A broad, largely helical protein surface asks a binder to cover exposed tyrosine rings while also accommodating the polar and charged side chains around them. Rings pair well with nonpolar groups, whereas polar groups that lose their water need new partners. The target here, a Sel1 repeat family protein from Pseudomonadota, poses this problem to a 65-residue minibinder.

Target sequence: MKSRKVSLLYAVLLACAMGLNAASAQVGGDFDRAAAAHRQGDYLTSVKLWQPLAGKGQVDAQYNLGVMYYSGDGVKQDYAEAAKWFRMAAEQGDKQAQYYLGSMYLNGEGVKQSESEAQKWYTMNRRAHRHNHAQMEKWQAQLAEMRKQEELRLAYEDSRLHADEKIAELKARAGLPATGVKLAGLPTK

Starting binder: MISILELAKLIQRVFKKMGKNALEYSLEELTKYVKKNYKEAEDIDPKDVRFFIALQYEKLLKKLQ

Here is the predicted structure of the unmutated complex.
């Protein structure tokens, strides 16, 4: 009857009218599919979908691959591979990737042990001071672009790998109960 | 607070001392404990303290598998 495939052509035309293109829509869909696969425990699919995005510089995909190689969930654990992905995300200002990379330098995980490198990554601040008003227009343009990129990044933030969920999963695999009641047994310094 | 580096080292020492007993507590409980009892963590954002605790916690759980 009138039930038709709404063609890919119509979807592409609508995206173009809204300032999107089919390639951009496909990239966002692949990230969301990877996140969904990860939540379902299909880690191989999640890596396959995140890896091209991470290679193109998508920070959240870089961070997520870093976490997966660091822990060995769904891939063979590989600290050198984790450090590679964390470094790319950390160089883009990702604080959690900077903390992972700093901890990897502190302990020599996939990198040569170095406290000075750990300190650099733990305290990395790429934002410069406001210097003078003659530079303000250049920095305002840079800030506007950074805000646009941050808005795109926030669209993926809820798919970041969270320690709470991972710890709960690992406890369940180990047969350990969820915990929340024993402060009295903690050692004093 | 002194530095994030000193916090990271502190939390490694805390987990080394506690061993498996750390797993009897939540991340929130461990975060409150560390901030209350150690000067290295006193002025650090609780989310940062929690990050380093979670890192050691996960590593400990993985060893038990």

All structures and binding outcomes here are computed predictions, not laboratory measurements.

At the start, the binder's first helix lies against target L106 and Y122, and its fourth helix against target Y99 and Y100. Other binder residues reach the target's C-terminal region. Every replacement is made in the binder, and each design is compared with the working design, the best one so far.

## Design 1: A8P and L55F

True or false: compared with the working design, A8P with L55F changes binding very little.

Prediction: False; binding deteriorates sharply.

Binder A8, in the first helix, rests against target Y122, while binder L55, in the fourth, meets target Y70 and Y100. The variant has no reliable binding pose. Proline lacks the backbone NH that a helix uses for hydrogen bonding, and phenylalanine may be too bulky for the leucine's place. Either could be responsible, and neither is kept.

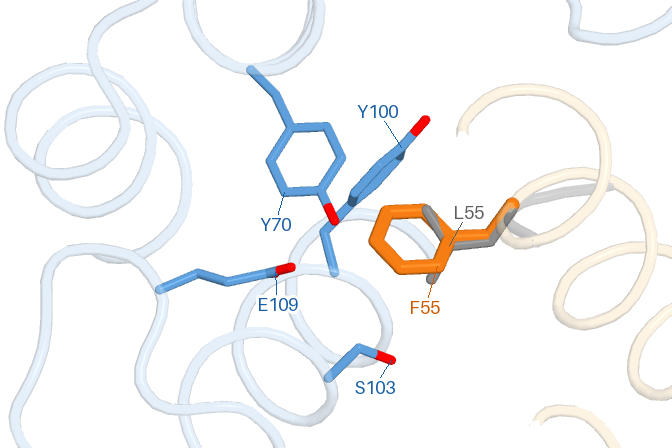
L55F, with the variant laid onto the earlier pose, shows the old side chain in gray, the new one in orange, and target Y70, Y100, S103 and E109 in blue. Only one of the repeated predictions is pictured each time, with dashes for its possible hydrogen bonds; the text goes by what most predictions agree on, which may be fewer bonds.

## Design 2: K59Y and Q65E

Statement: K59Y with Q65E would impair recognition of the target. True?

Prediction: True, recognition would be severely impaired.

Binder K59, in the fourth helix, forms a salt bridge with target E109, which tyrosine cannot do. Binder Q65, at the chain's end, only grazes target L170 and R173. The variant cannot be placed with confidence. Losing the charge pair is a plausible cause, but the added acid at 65 may contribute.

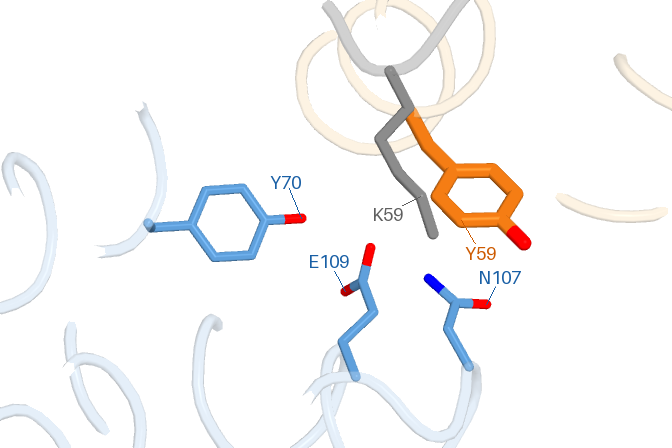
K59Y is shown with target Y70, N107 and E109.

## Design 3: K62R

Predict the outcome of K62R on complex formation with the target.

Prediction: Complex formation is essentially unaffected.

Binder K62, just past the fourth helix, forms a salt bridge with target D73, hydrogen bonds to the backbone of target S71 and touches target L170. Arginine preserves these interactions and adds packing on S71. However, it lies near the like charge of target K166 as well as R173, which the lysine already approaches. The two bases seem to do much the same job, and the working design keeps lysine.

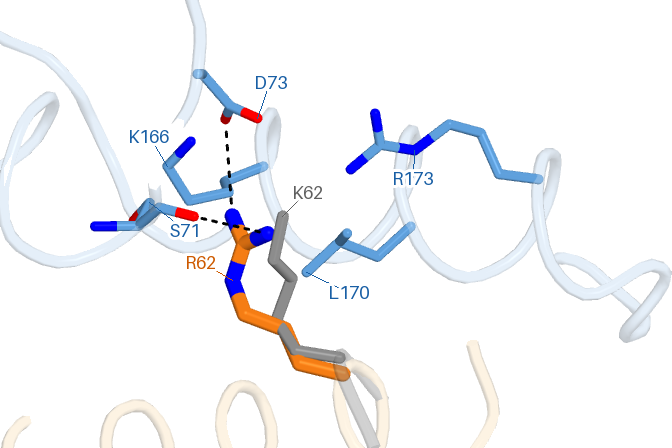
K62R is shown with target S71, D73, K166, L170 and R173.

## Design 4: A54K

Does the A54K variant outperform the working design at binding?

Prediction: Yes, it outperforms.

Binder A54, in the fourth helix, only brushes target A163 and I167. The lysine finds no stable partner on the target, so direct contacts do not explain the gain. Lysine suits an exposed helical position and might influence how the binder settles. A54K enters the working design.

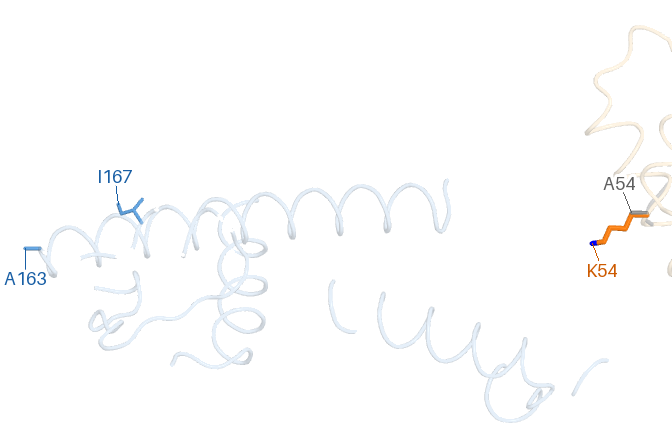
A54K is shown with target A163 and I167.

## Design 5: F51E

Does F51E make this design a weaker binder of the target?

Prediction: Yes, much weaker.

Binder F51, in the fourth helix, lies against target Q96, Y99 and Y100. Glutamate retains only Y99, and the pose shifts. Binder I4 and D48 lose their packing on target Y99, L55 trades target Y70 for Y99, and K59 reaches Y70. In this setting, the acid appears to give up the ring's broad coverage without finding a charged partner in return. The working design keeps F51.

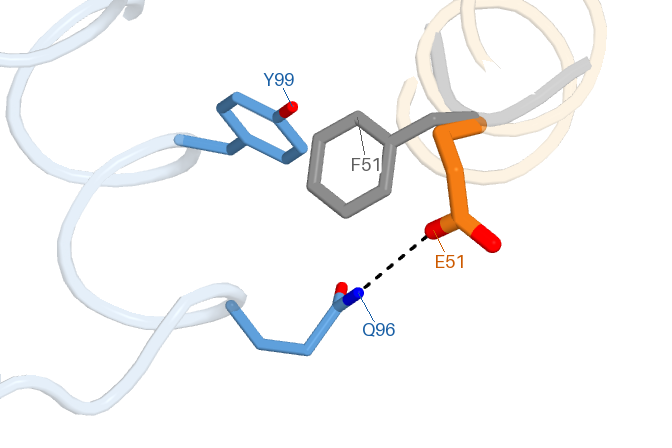
F51E is shown with target Q96 and Y99, with the old binder laid onto the new pose.

## Design 6: F51L and L55F

Does F51L with L55F weaken the interaction between binder and target?

Prediction: Yes, it weakens the interaction greatly.

These binder residues sit one helical turn apart and both touch target Y100. Swapping them preserves the composition, yet no dependable pose emerges, which suggests that shape matters beyond hydrophobicity. Both designs containing L55F fare badly, although neither tests it alone.

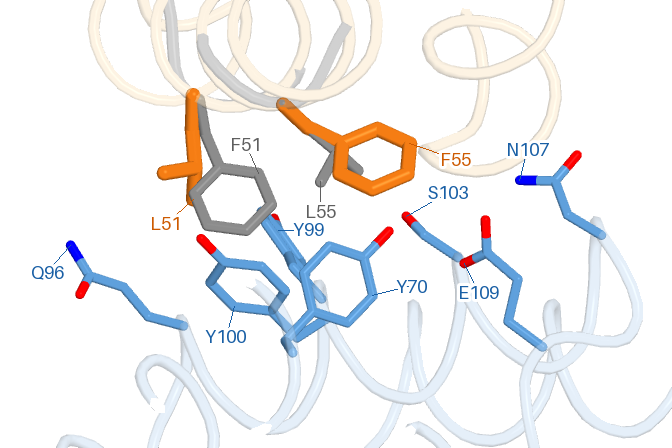
L55F and F51L are shown with target Y70, Q96, Y99 and Y100 among others, with the variant laid onto the earlier pose.

## Design 7: I4N

True or false: compared with the working design, I4N changes binding very little.

Prediction: False; binding deteriorates drastically.

Binder I4, early in the first helix, contacts target Y99 and Y122. With asparagine there, the binder has no well-defined placement. The amide is polar and less favorable in a helix, so it probably makes a poor substitute for a branched hydrocarbon against these rings. I4 stays.

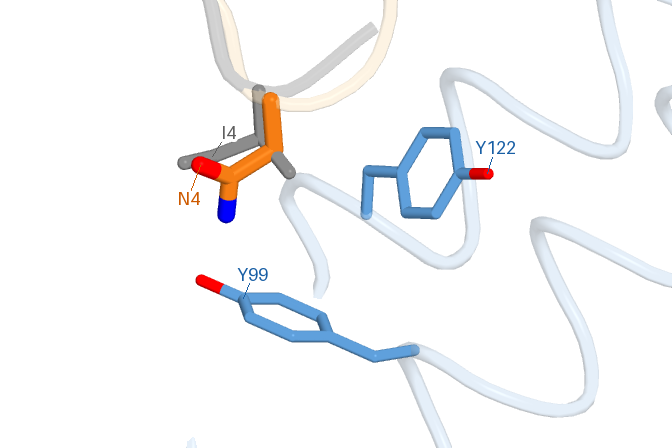
I4N is shown with target Y99 and Y122, with the variant laid onto the earlier pose.

## Design 8: K47E and Y57K

Statement: K47E with Y57K would impair recognition of the target. True?

Prediction: Not true; recognition would improve.

Both positions are in the binder's fourth helix. Y57 touches target I167 and K171 in the starting complex, but in the working design neither it nor K47 has a lasting target contact, and their replacements have none either. The pose shifts, and binder E58 gains a hydrogen bond to target Y100. The benefit seems indirect, perhaps arising from redistributed surface charge, and cannot be assigned to one replacement. Both are carried forward.

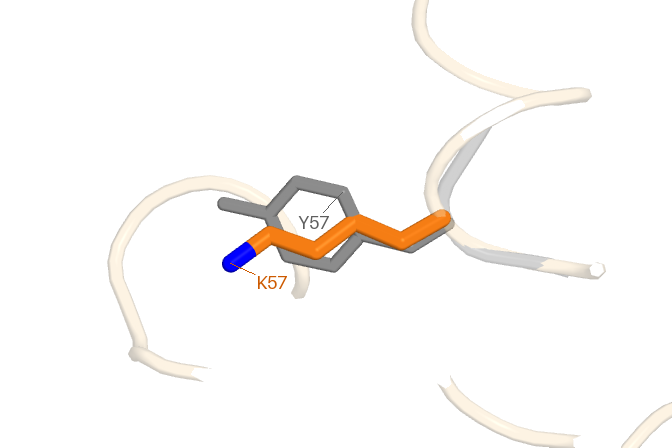
Y57K is shown with no target residue close enough to be drawn.

## Design 9: I4F and F51I

Predict the outcome of I4F with F51I on complex formation.

Prediction: Complex formation is strongly disfavored.

Phenylalanine at binder position 4 keeps target Y122 but exchanges Y99 for R126. Isoleucine at 51 keeps target Y99 and loses Q96 and Y100. As the pose shifts, binder K59 gains a hydrogen bond to target S103, but L5 leaves target L106 and L55 leaves target Y70. Both new side chains are nonpolar, so altered fit is the likely problem, though their separate effects are unknown.

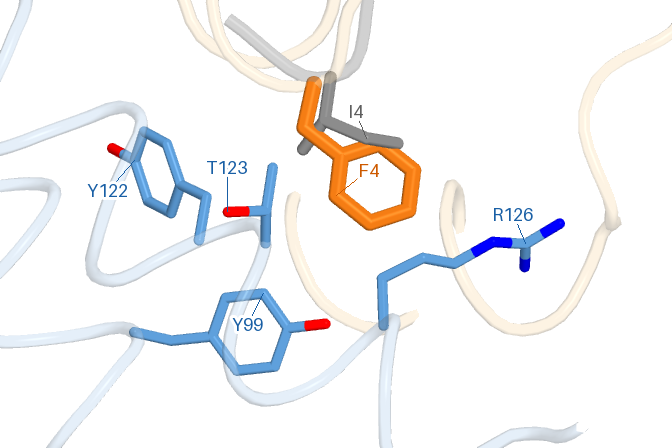
I4F is shown with target Y99, Y122, T123 and R126, with the old binder laid onto the new pose.

## Design 10: F52Y

Does the F52Y variant outperform the working design at binding?

Prediction: No, it underperforms by a wide margin.

Binder F52, in the fourth helix, packs against target Y99 and Y122. Tyrosine still touches Y99, but now hydrogen bonds to the backbone of Y122 instead of packing against that residue, and the binder adopts a different pose. The extra hydroxyl apparently cannot be accommodated in the original arrangement, and the new bond does not seem to compensate.

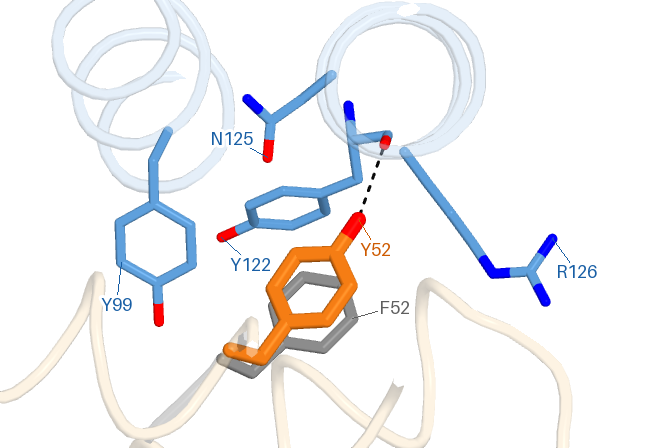
F52Y is shown with target Y99, Y122, N125 and R126, with the old binder laid onto the new pose.

## Design 11: K36E and K62R

Does K36E with K62R make this design a weaker binder?

Prediction: No, binding is about the same.

Binder position 36, in the third helix, makes no persistent target contact with either charge. In a shifted pose, arginine at 62 lies against target Y70 and S71, without the lysine's salt bridge to target D73 or its hydrogen bond to the S71 backbone. Those interactions may be dispensable here, or their loss may be offset. Neither replacement is adopted from this design.

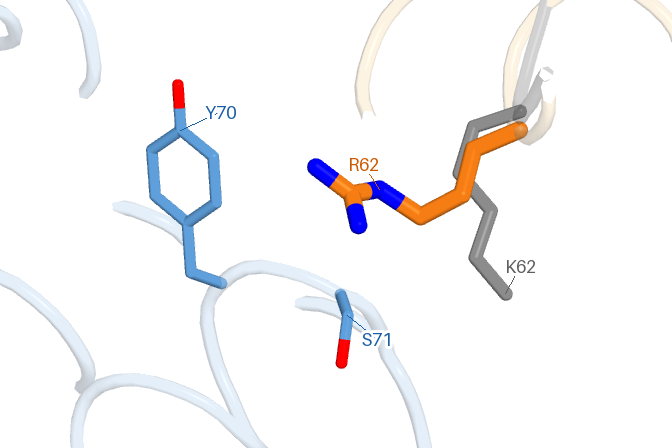
K62R is shown with target Y70 and S71, with the old binder laid onto the new pose.

## Design 12: K36E and F51E

Does K36E with F51E weaken the interaction between binder and target?

Prediction: No, the interaction tightens.

Binder E36 makes no steady contact. E51 again gives up target Q96 and Y100 and keeps Y99, but this time it forms a salt bridge with target K95. The pose shifts, and binder D48 switches its salt bridge from K95 to target R126. Binder L55 gains target Y99, I4 loses it, and L5 moves from target L106 to A118.

Unlike in design 5, the glutamate has a charged partner, which plausibly repays the lost ring contacts. This binder also differs from that one by K36E, K47E and Y57K, and which of them permits the rearrangement is unresolved. K36E and F51E join the working design.

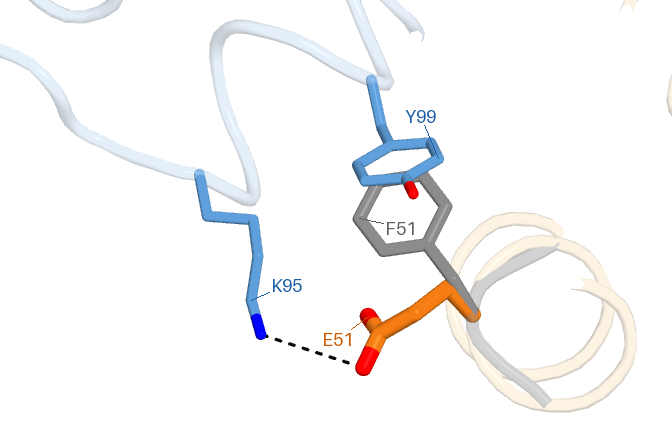
F51E is shown with target K95 and Y99, with the old binder laid onto the new pose.

## Design 13: Q65W

True or false: compared with the working design, Q65W changes binding very little.

Prediction: False; binding deteriorates.

Binder Q65 now rests on target D60 and Y63, hydrogen bonds to target D94 and Q96, and bonds through its backbone to target N64. Tryptophan retains the packing and the backbone bond but loses the bonds to D94 and Q96. The pose shifts, bringing some new contacts but separating binder E51 from target Y99 and L55 from target Y100. An amide, able both to donate and to accept hydrogen bonds, seems better suited to this polar spot. Q65 stays.

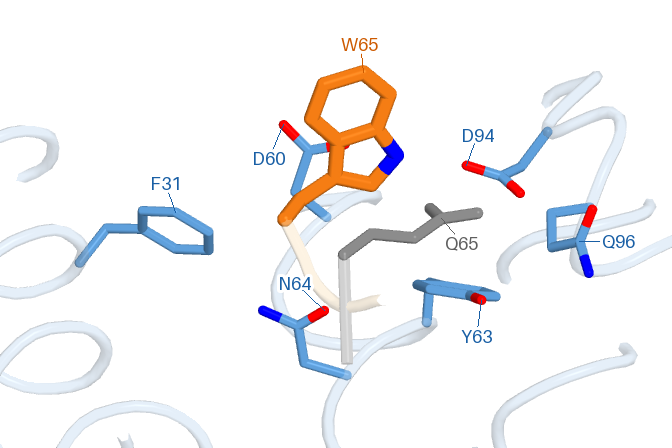
Q65W is shown with target F31, D60, Y63, N64, D94 and Q96.

## Design 14: E51F

Statement: E51F would impair recognition of the target. True?

Prediction: True, recognition would be impaired.

The restored binder phenylalanine recovers target Q96 and Y100 but cannot form the salt bridge with target K95. The pose shifts back: binder D48 returns from target R126 to K95, and L55 leaves target Y99. Because only position 51 changes, this comparison shows that glutamate is favored in the present background, probably because it lets both binder acids find partners. E51 is retained.

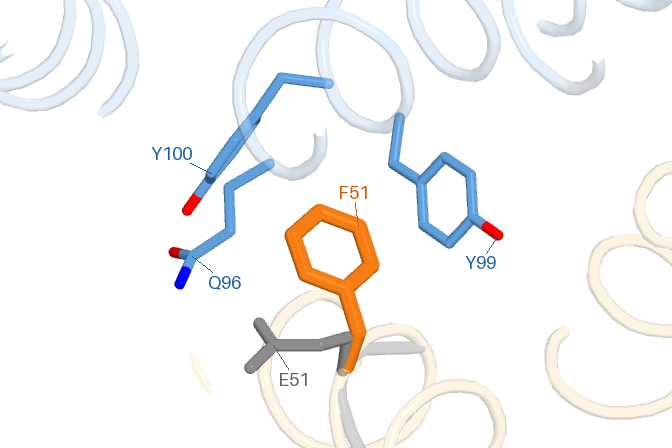
E51F is shown with target Q96, Y99 and Y100, with the old binder laid onto the new pose.

## Design 15: E58D and K62I

Predict the outcome of E58D with K62I on complex formation.

Prediction: Complex formation is heavily disfavored.

Binder E58 only skims target Y63, Q96 and Y100, and the shorter aspartate no longer reaches Y100. Isoleucine at 62 abandons target S71 and the D73 salt bridge for target H38, W50 and N64. In the shifted pose, binder E51 loses target Y99 and L55 loses target Y100, although new contacts form elsewhere. Design 11 tolerates losing the D73 bridge, so that loss alone is an incomplete explanation. Isoleucine may draw the binder out of position, or aspartate may destabilize the helix.

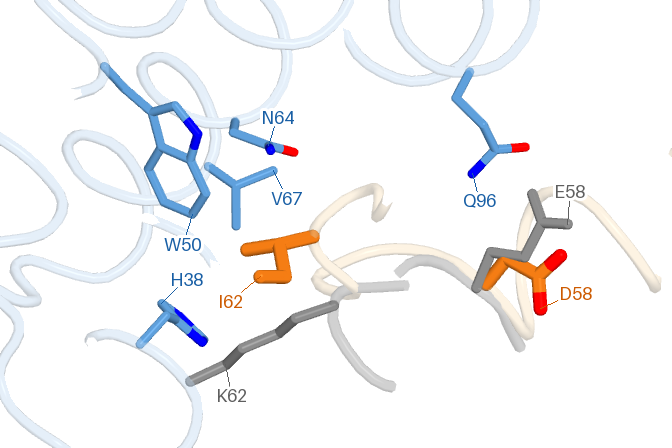
K62I and E58D are shown with target H38, W50, N64, V67 and Q96, with the old binder laid onto the new pose.

## Design 16: Q12D and F52V

Does the variant with Q12D and F52V outperform the working design at binding?

Prediction: No, it falls far short.

Binder Q12, in the first helix, hydrogen bonds to target N107, and F52 covers target Y99 and Y122. The variant yields no trustworthy pose. Aspartate is shorter and charged, while valine offers much less surface than phenylalanine. Both could plausibly disrupt the interface, and their effects cannot be separated.

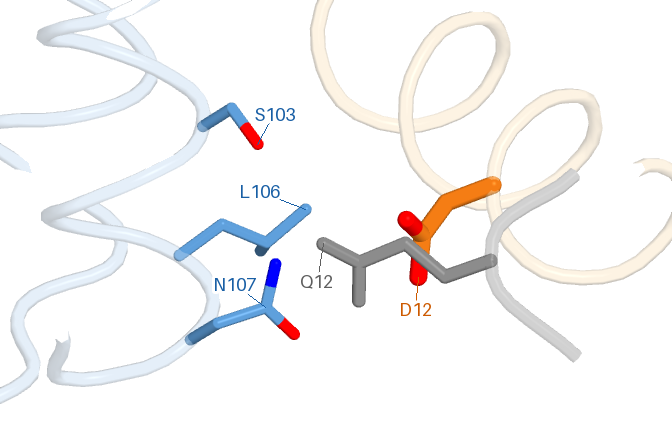
Q12D is shown with target S103, L106 and N107.

## What the target favors

The best overall is design 12, which carries K36E, K47E, F51E, A54K and Y57K. It has a confidently modelled interface and is predicted to bind far better than the starting binder.

Final binder: MISILELAKLIQRVFKKMGKNALEYSLEELTKYVKENYKEAEDIDPEDVREFIKLQKEKLLKKLQ

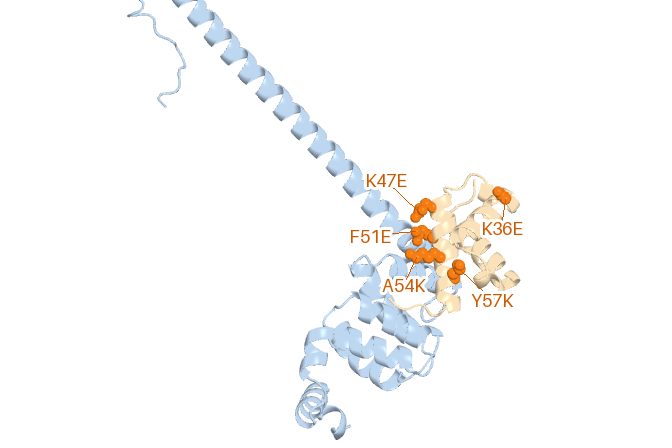
The whole final complex is shown with the target in pale blue, the binder in pale orange, and the side chains that differ from the start as orange spheres.

The predictions favor well-fitted nonpolar side chains over target Y99, Y100 and Y122. Binder I4, L5 and A8 cover Y122, F52 spans Y99 and Y122, and L55 meets Y99 and Y100. Single replacements support isoleucine over asparagine at 4 and phenylalanine over tyrosine at 52. The case for A8 and L55 rests on paired replacements.

Around this core, the modelled interface uses matched polar groups. Binder E51 pairs with target K95, D48 with target R126, K9 with target E115 and K62 with target D73, although arginine at 62 performs similarly in earlier backgrounds. Binder Q12 bonds to target N107, and K59 to target Y70 and S103. At the tail, binder L64 nestles against target H38, W50 and V67, while Q65 supplies an amide for target D94 and Q96.

The predictions argue against added polarity at 4 or 52, reshuffling the nonpolar core, tryptophan at 65, and an acid at 51 that lacks a charged partner. They also favor attention to positions without direct contacts, and retesting a replacement when the rest of the binder changes.